The target, a DUF3006 domain-containing protein from Clostridium: MMQGVIDRIEENYAVIELEKGTMINLNLSIIPPEAREGDVIIIDENNNITIDKVETENRKKLIEELIKDLWEE

The starting binder, a 122-residue nanobody numbered sequentially along its chain: QVQLQESGGGSVQAGGSLTLSCAASGYITNSSVMGWFRQAPGKENEGVAAISYSGDIITYADSVKGRFTISRDNAKDTVYLRMNSLKPEDTAIYYCASLFRYFGSSEVSNYWGQGTQVTVSS

Here is the predicted structure of the unmutated complex.
């Protein structure tokens, strides 16, 4: 089991950010059709892909906090 | 590694307009927050505007609201700051910044450009 973030969705593939700054491309045919850029995904040992909605929301909140913290003086 | 290159600075009369650009290269992801900061002579660095990768989250310093607009073009990895109704108080070196976390990391990474001078004359 590993996790990543959908960084970009191109015409035929999605670019996935993994840990430690690694980027991979996955064919769109194996990605759930409802998946969007910024979604956290789980890739199991059989290459089945699901969206981790809890981690997706947690990541959005961290980005919001990052922007808010820029303004704290 | 992120590299940031500002451009578009210069001199203008009060009431004028300028548009700054920040071209980004390297590790730019959809977690990357891009922002503009400025430092006037004798003052501390202050935030001006920031934008999330998606553009859904935008914030401005109170001193520039209604006059400055931040935007981004993700196809070019470029962030813009359109500055209207410029005042002498806007004179500063303007810096572009990128802030993000690598996936799986708790640590914030940040990178800064070299800055571009904006001078507003009375």
């Amino acid at each position: 089991m590993m996790q990543g973030v959908i960084d970009r969705i191109e015409e035929n593939y999605a670019v996935i950010e993994l840990e430690k700054g690694t980027m991979i491309n996955l064919n769109l045919s194996i990605i759930p059709p409802e998946a969007r850029e910024g979604d956290v995904i789980i890739i199991d040992e059989n290459n089945n892909i699901t969206i981790d909605k809890v981690e997706t929301e947690n990541r959005k909140k961290l980005i919001e906090e990052l922007i808010k913290d820029l303004w704290e003086e | 590694q992120v590299q940031l290159q500002e451009s578009g600075g210069g001199s203008v009369q009060a009431g004028g307009s300028l548009t700054l650009s920040c071209a980004a290269s390297g590790y730019i992801t959809n977690s990357s927050v891009m922002g503009w900061f400025r430092q006037a002579p004798g003052k501390e660095n202050e935030g001006v505007a920031a934008i999330s990768y998606s553009g859904d989250i935008i914030t401005y310093a109170d001193s520039v609201k209604g006059r400055f607009t931040i935007s981004r073009d993700n196809a070019k990895d470029t962030v813009y700051l359109r500055m209207n109704s410029l005042k002498p108080e806007d004179t500063a070196i303007y810096y572009c910044a990128s802030l993000f976390r690598y996936f799986g990391s708790s640590e914030v990474s940040n990178y800064w450009g070299q800055g571009t001078q904006v001078t507003v004359s009375s």

The site has two parts. On the target's strands, D7, R8 and E17 offer polar partners beside a patch formed by Q3, G4, V5, L18, E19 and V40. A helical stretch and the loop after it supply R59 and the hydrophobic L62, I63, L66, I67, L70 and W71.

Every structure and binding outcome here is a computer prediction, not a measurement. Each variant adds mutations to the reference, the best design so far.

## Variant 1: F100I and F103I

In the binder's CDR3, F100 grazes target L66, while F103 covers the strand patch and makes a backbone hydrogen bond to target E17. With both changed to isoleucine, the variant is predicted to fall far below the reference. No reliable pose emerges. Losing F103's broad ring is a plausible cause, though F100I may contribute.

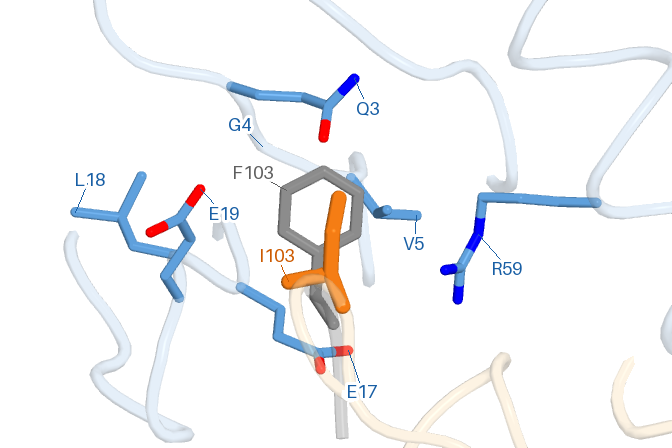
F103I beside target Q3, V5 and E17, with the old side chain gray, the new one orange and target residues blue. Only one of the repeated predictions is pictured each time, with dashes for its possible hydrogen bonds; the description keeps to bonds found in a majority of the models.

## Variant 2: N30S and S31T

In CDR1, N30 hydrogen-bonds to the target's I6 and D7 backbone and to R59, and S31 brushes target R59 and I63. The verdict on N30S with S31T is a large predicted loss. S30 keeps some backbone bonding but loses the link to R59, and T31 remains peripheral. Serine may be too short to reproduce asparagine's network.

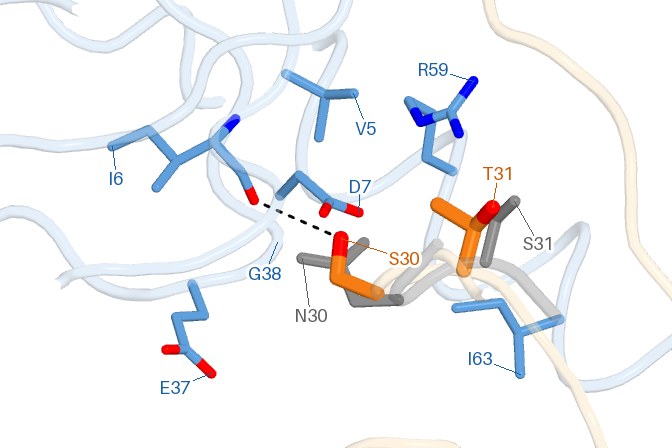
N30S and S31T near target I6, D7, R59 and I63.

## Variant 3: T29S and F103P

CDR1's T29 lightly touches target D7, E17 and M23, and F103 sits on the strand patch. When T29S and F103P enter the reference, predicted binding weakens sharply. The complex cannot be modelled with confidence. Proline lacks both an aromatic ring and a backbone NH, making F103P the likelier culprit.

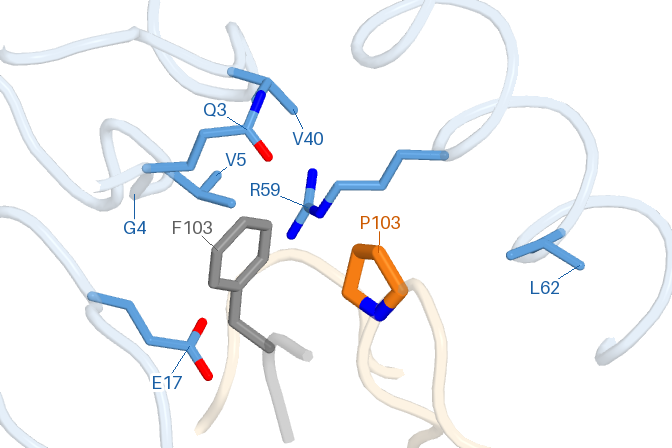
F103P laid onto the earlier design's pose, near target Q3, V5 and E17.

## Variant 4: T59E and R101K

The binder's T59, in CDR2, rests on target W71, and CDR3's R101 just reaches target E17 and L62. T59E with R101K is predicted to underperform the reference. E59 touches I67 as well as W71, and K101 settles against L62. The added contacts do not explain the decline, though a carboxylate beside hydrophobic residues may be costly.

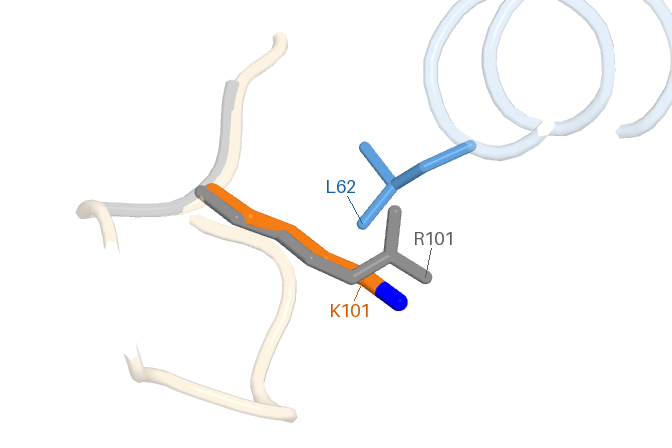
R101K beside target L62.

## Variant 5: N30S and Y102P

N30 links the target's I6, D7 and R59, while CDR3's Y102 lies against target G21. N30S with Y102P comes out as a predicted loss. S30 bonds to D7 and R59 but not I6, and P102 leaves G21. Binder S31 gains hydrogen bonds to target E17 and R59, apparently too little to offset the changes.

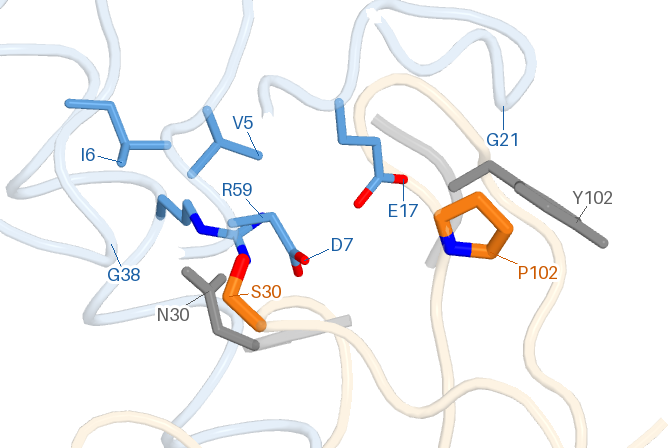
N30S and Y102P near target D7, E17, G21 and R59.

## Variant 6: A50D and I57E

In CDR2, A50 touches target W71 and I57 lies across target E64 and I67. Introducing A50D and I57E lowers predicted binding. D50 hydrogen-bonds to W71, but E57 gives up the packing and brings its negative charge near E64. Repulsion and the cost of shielding charges from water probably outweigh the new bond.

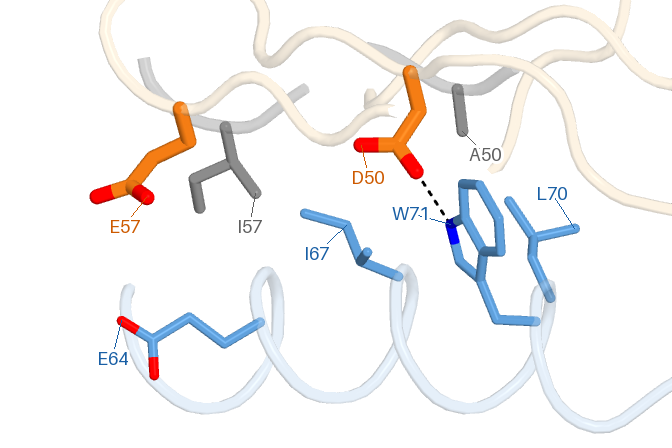
A50D and I57E facing target E64, I67 and W71.

## Variant 7: S31T and L99G

S31 sits at the edge of target R59 and I63, and CDR3's L99 packs against target L66 and L70. The S31T and L99G variant trails the reference by a wide predicted margin. Its pose is too uncertain to read. Glycine removes a hydrophobic side chain and may loosen the loop, but S31T also features in variant 2's large loss.

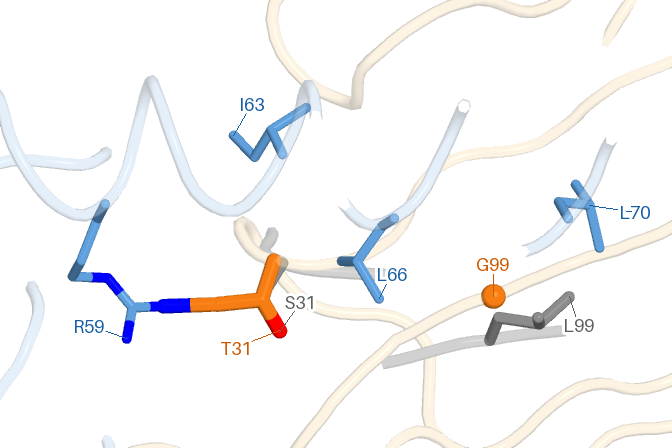
L99G and S31T near target R59, I63, L66 and L70.

## Variant 8: S52V and F103L

CDR2's S52 skims target I63 and I67, while F103 spans the strand patch. For S52V with F103L, the prediction is a heavy loss. No dependable binding geometry appears. Leucine keeps the hydrophobic character but not the flat face, so shape may matter at 103, although S52V's share is unknown.

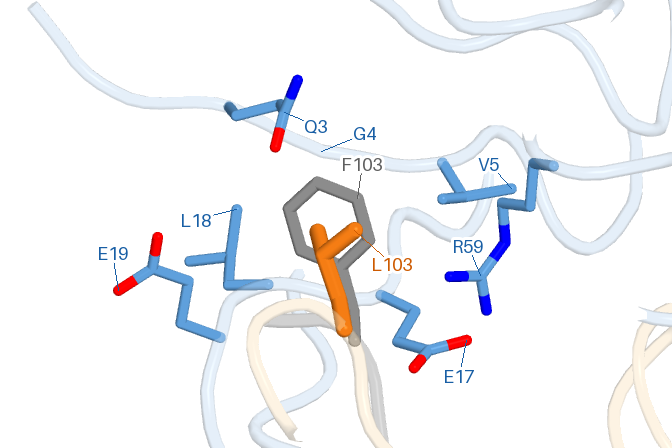
F103L near target Q3, V5, E17 and E19.

## Variant 9: Y53F and F103Y

CDR2's Y53 hydrogen-bonds to target R8, and F103 lies on the strand patch. When Y53F and F103Y remove one hydroxyl and add another, predicted binding weakens. F53 cannot make the R8 bond. Y103 keeps the patch and reaches target R59, while binder N30 loses its bonds to target I6 and R59. Either disruption could account for the decline.

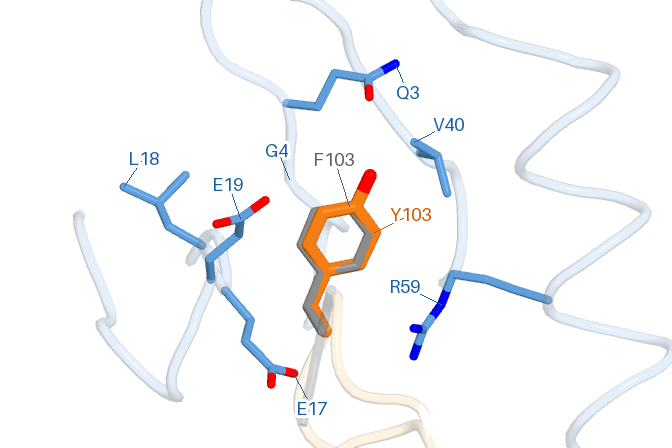
F103Y beside target Q3, E17, V40 and R59.

## Variant 10: T29R and R101Y

Both old residues are marginal, T29 near target D7, E17 and M23, and R101 near target E17 and L62. T29R with R101Y is predicted to outperform the reference, and the variant takes its place.

R29 forms a salt bridge with E17 and packs against M23. Y101 covers L62 and L66 and adds a backbone hydrogen bond to target R59, though binder N30 loses its own bond there. A positive charge now faces an acid and a ring faces leucines, so both mutations plausibly help.

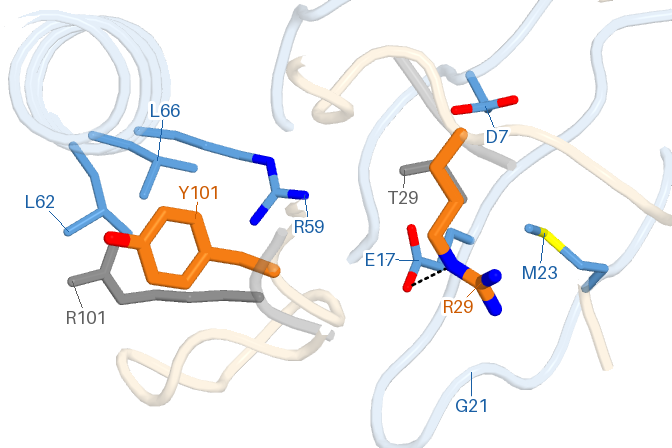
R101Y and T29R with target E17, M23, R59, L62 and L66.

## Variant 11: A50F and F103W

In the new reference, A50 touches target I67, and F103 contacts the strand patch and target R59. Enlarging them with A50F and F103W yields a predicted loss. W103 keeps the patch and bonds to the target's Q3 backbone. F50 reaches target L70 and W71, but binder F37 loses L70 and Y101 loses its R59 bond. The extra bulk may displace useful neighbours.

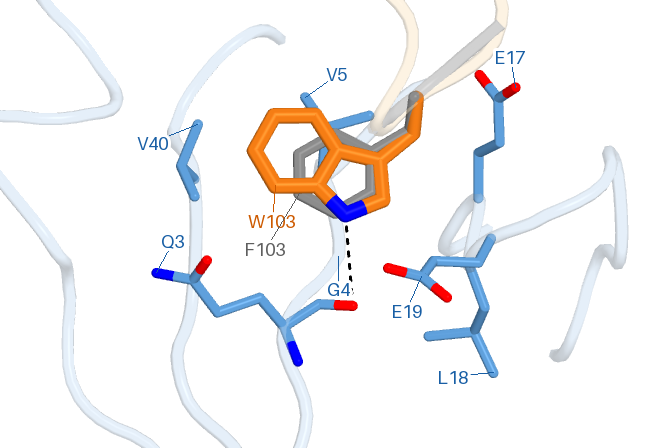
F103W against target Q3, V5, E17 and V40.

## Variant 12: F103L and V108M

F103 holds the strand patch, and V108, also in CDR3, meets target L66. With F103L and V108M introduced, predicted binding drops steeply. M108 still meets L66, but L103 loses target E17, L18 and R59, including the backbone hydrogen bond. This suggests that leucine covers too little of the patch.

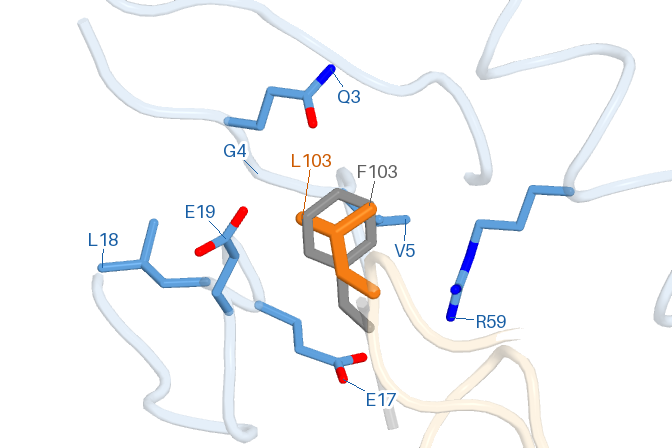
F103L with target Q3, V5, E17, L18 and R59.

## Variant 13: T59L and L99Y

Binder T59 contacts target W71, and L99 contacts target L66 and L70. T59L with L99Y is predicted to beat the reference and becomes the new one, retaining R29 and Y101.

Both new residues keep the same partners. Framework F37 gains target W71 and framework D77 regains a salt bridge with target R8, while Y101 and F103 lose touch with target R59. Fuller hydrophobic coverage may explain the gain, but neither mutation is tested alone.

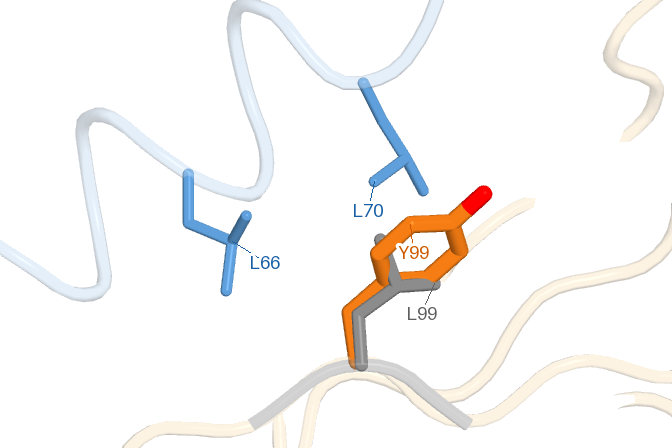
L99Y against target L66 and L70.

## Variant 14: S31R and L59Y

S31 now packs against target I63, and binder L59 against target W71. The verdict on S31R with L59Y is a large predicted loss. R31 forms a salt bridge with target E17 but also approaches the positive R59. Y59 adds target I67 and E72, while binder N30 and Y53 lose hydrogen bonds to target I6 and R8. Repulsion and crowding may be shifting the binder.

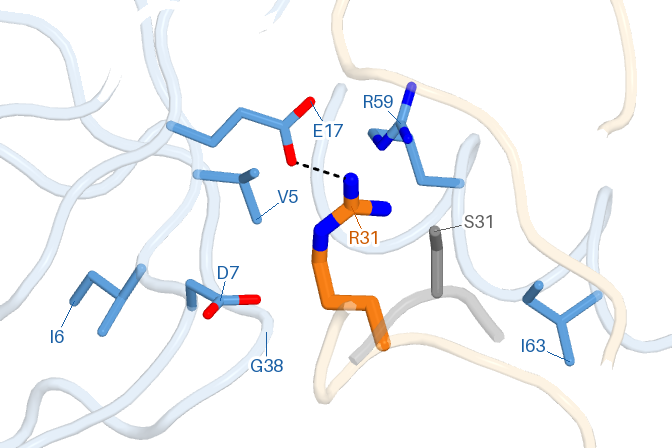
S31R among target V5, E17, G38 and R59.

## Variant 15: R29W and F103Y

R29 pairs with target E17, and F103 occupies the adjoining patch. When R29W and F103Y are introduced, predicted binding is much weaker. W29 packs on target E17 and M23 but cannot form the salt bridge, and D77's bridge to target R8 disappears too. Y103's new hydrogen bond to target Q3 seemingly does not compensate for those lost charge pairs.

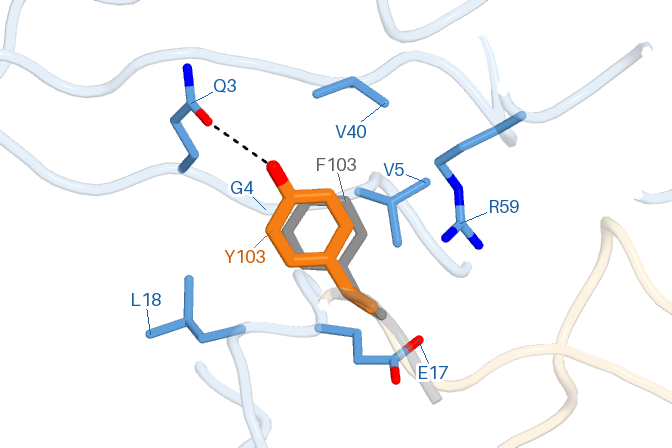
F103Y near target Q3, E17, V40 and R59.

## Variant 16: Y27T and I57V

CDR1's Y27 now hydrogen-bonds to target D7 and packs against D7, R8 and M23, while I57 touches target E64 and I67. Y27T with I57V is predicted to fall well short of the reference. T27 only grazes R8, and V57 keeps just I67. Binder I28, Y53 and D77 all lose their bonds to R8, suggesting that the tyrosine helps organize this corner.

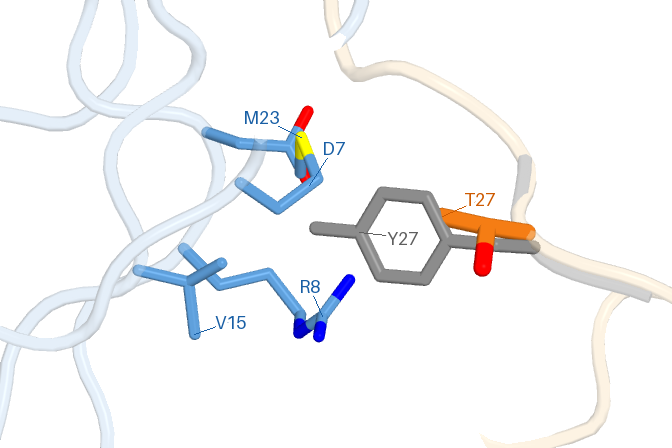
Y27T near target D7, R8, V15 and M23.

## What the predictions favor

The best design is variant 13, carrying T29R, T59L, L99Y and R101Y. It is predicted to bind far better than the start, with a confidently modelled interface.

Its sequence: QVQLQESGGGSVQAGGSLTLSCAASGYIRNSSVMGWFRQAPGKENEGVAAISYSGDIILYADSVKGRFTISRDNAKDTVYLRMNSLKPEDTAIYYCASYFYYFGSSEVSNYWGQGTQVTVSS

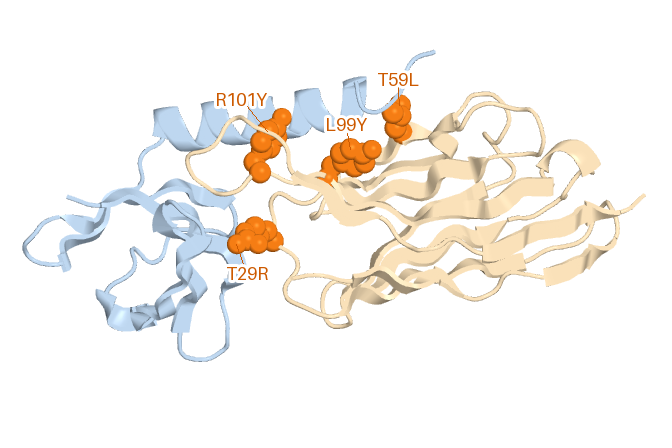
The whole final complex, with the target pale blue, the binder pale orange and side chains that differ from the start as orange spheres.

Since mutations come in pairs, preferences at single positions are inferences. On the strand side, the predictions favor phenylalanine at binder position 103, as every variant replacing it fares worse, even with another aromatic. They also favor arginine at 29 opposite target E17, asparagine at 30 along target I6 and D7, and Y27, Y53 and D77 around target R8.

On the helical side, they favor hydrophobic coverage: tyrosines at binder 99 and 101 over target L62, L66 and L70, leucine at 59 on W71, and isoleucine at 57 on I67. Positions 31 and 50 appear best left small, as serine and alanine.

The predictions argue against acids facing the target's E64, I67 and W71, a positive charge at binder 31 beside target R59, and bulk that adds contacts while disturbing established ones.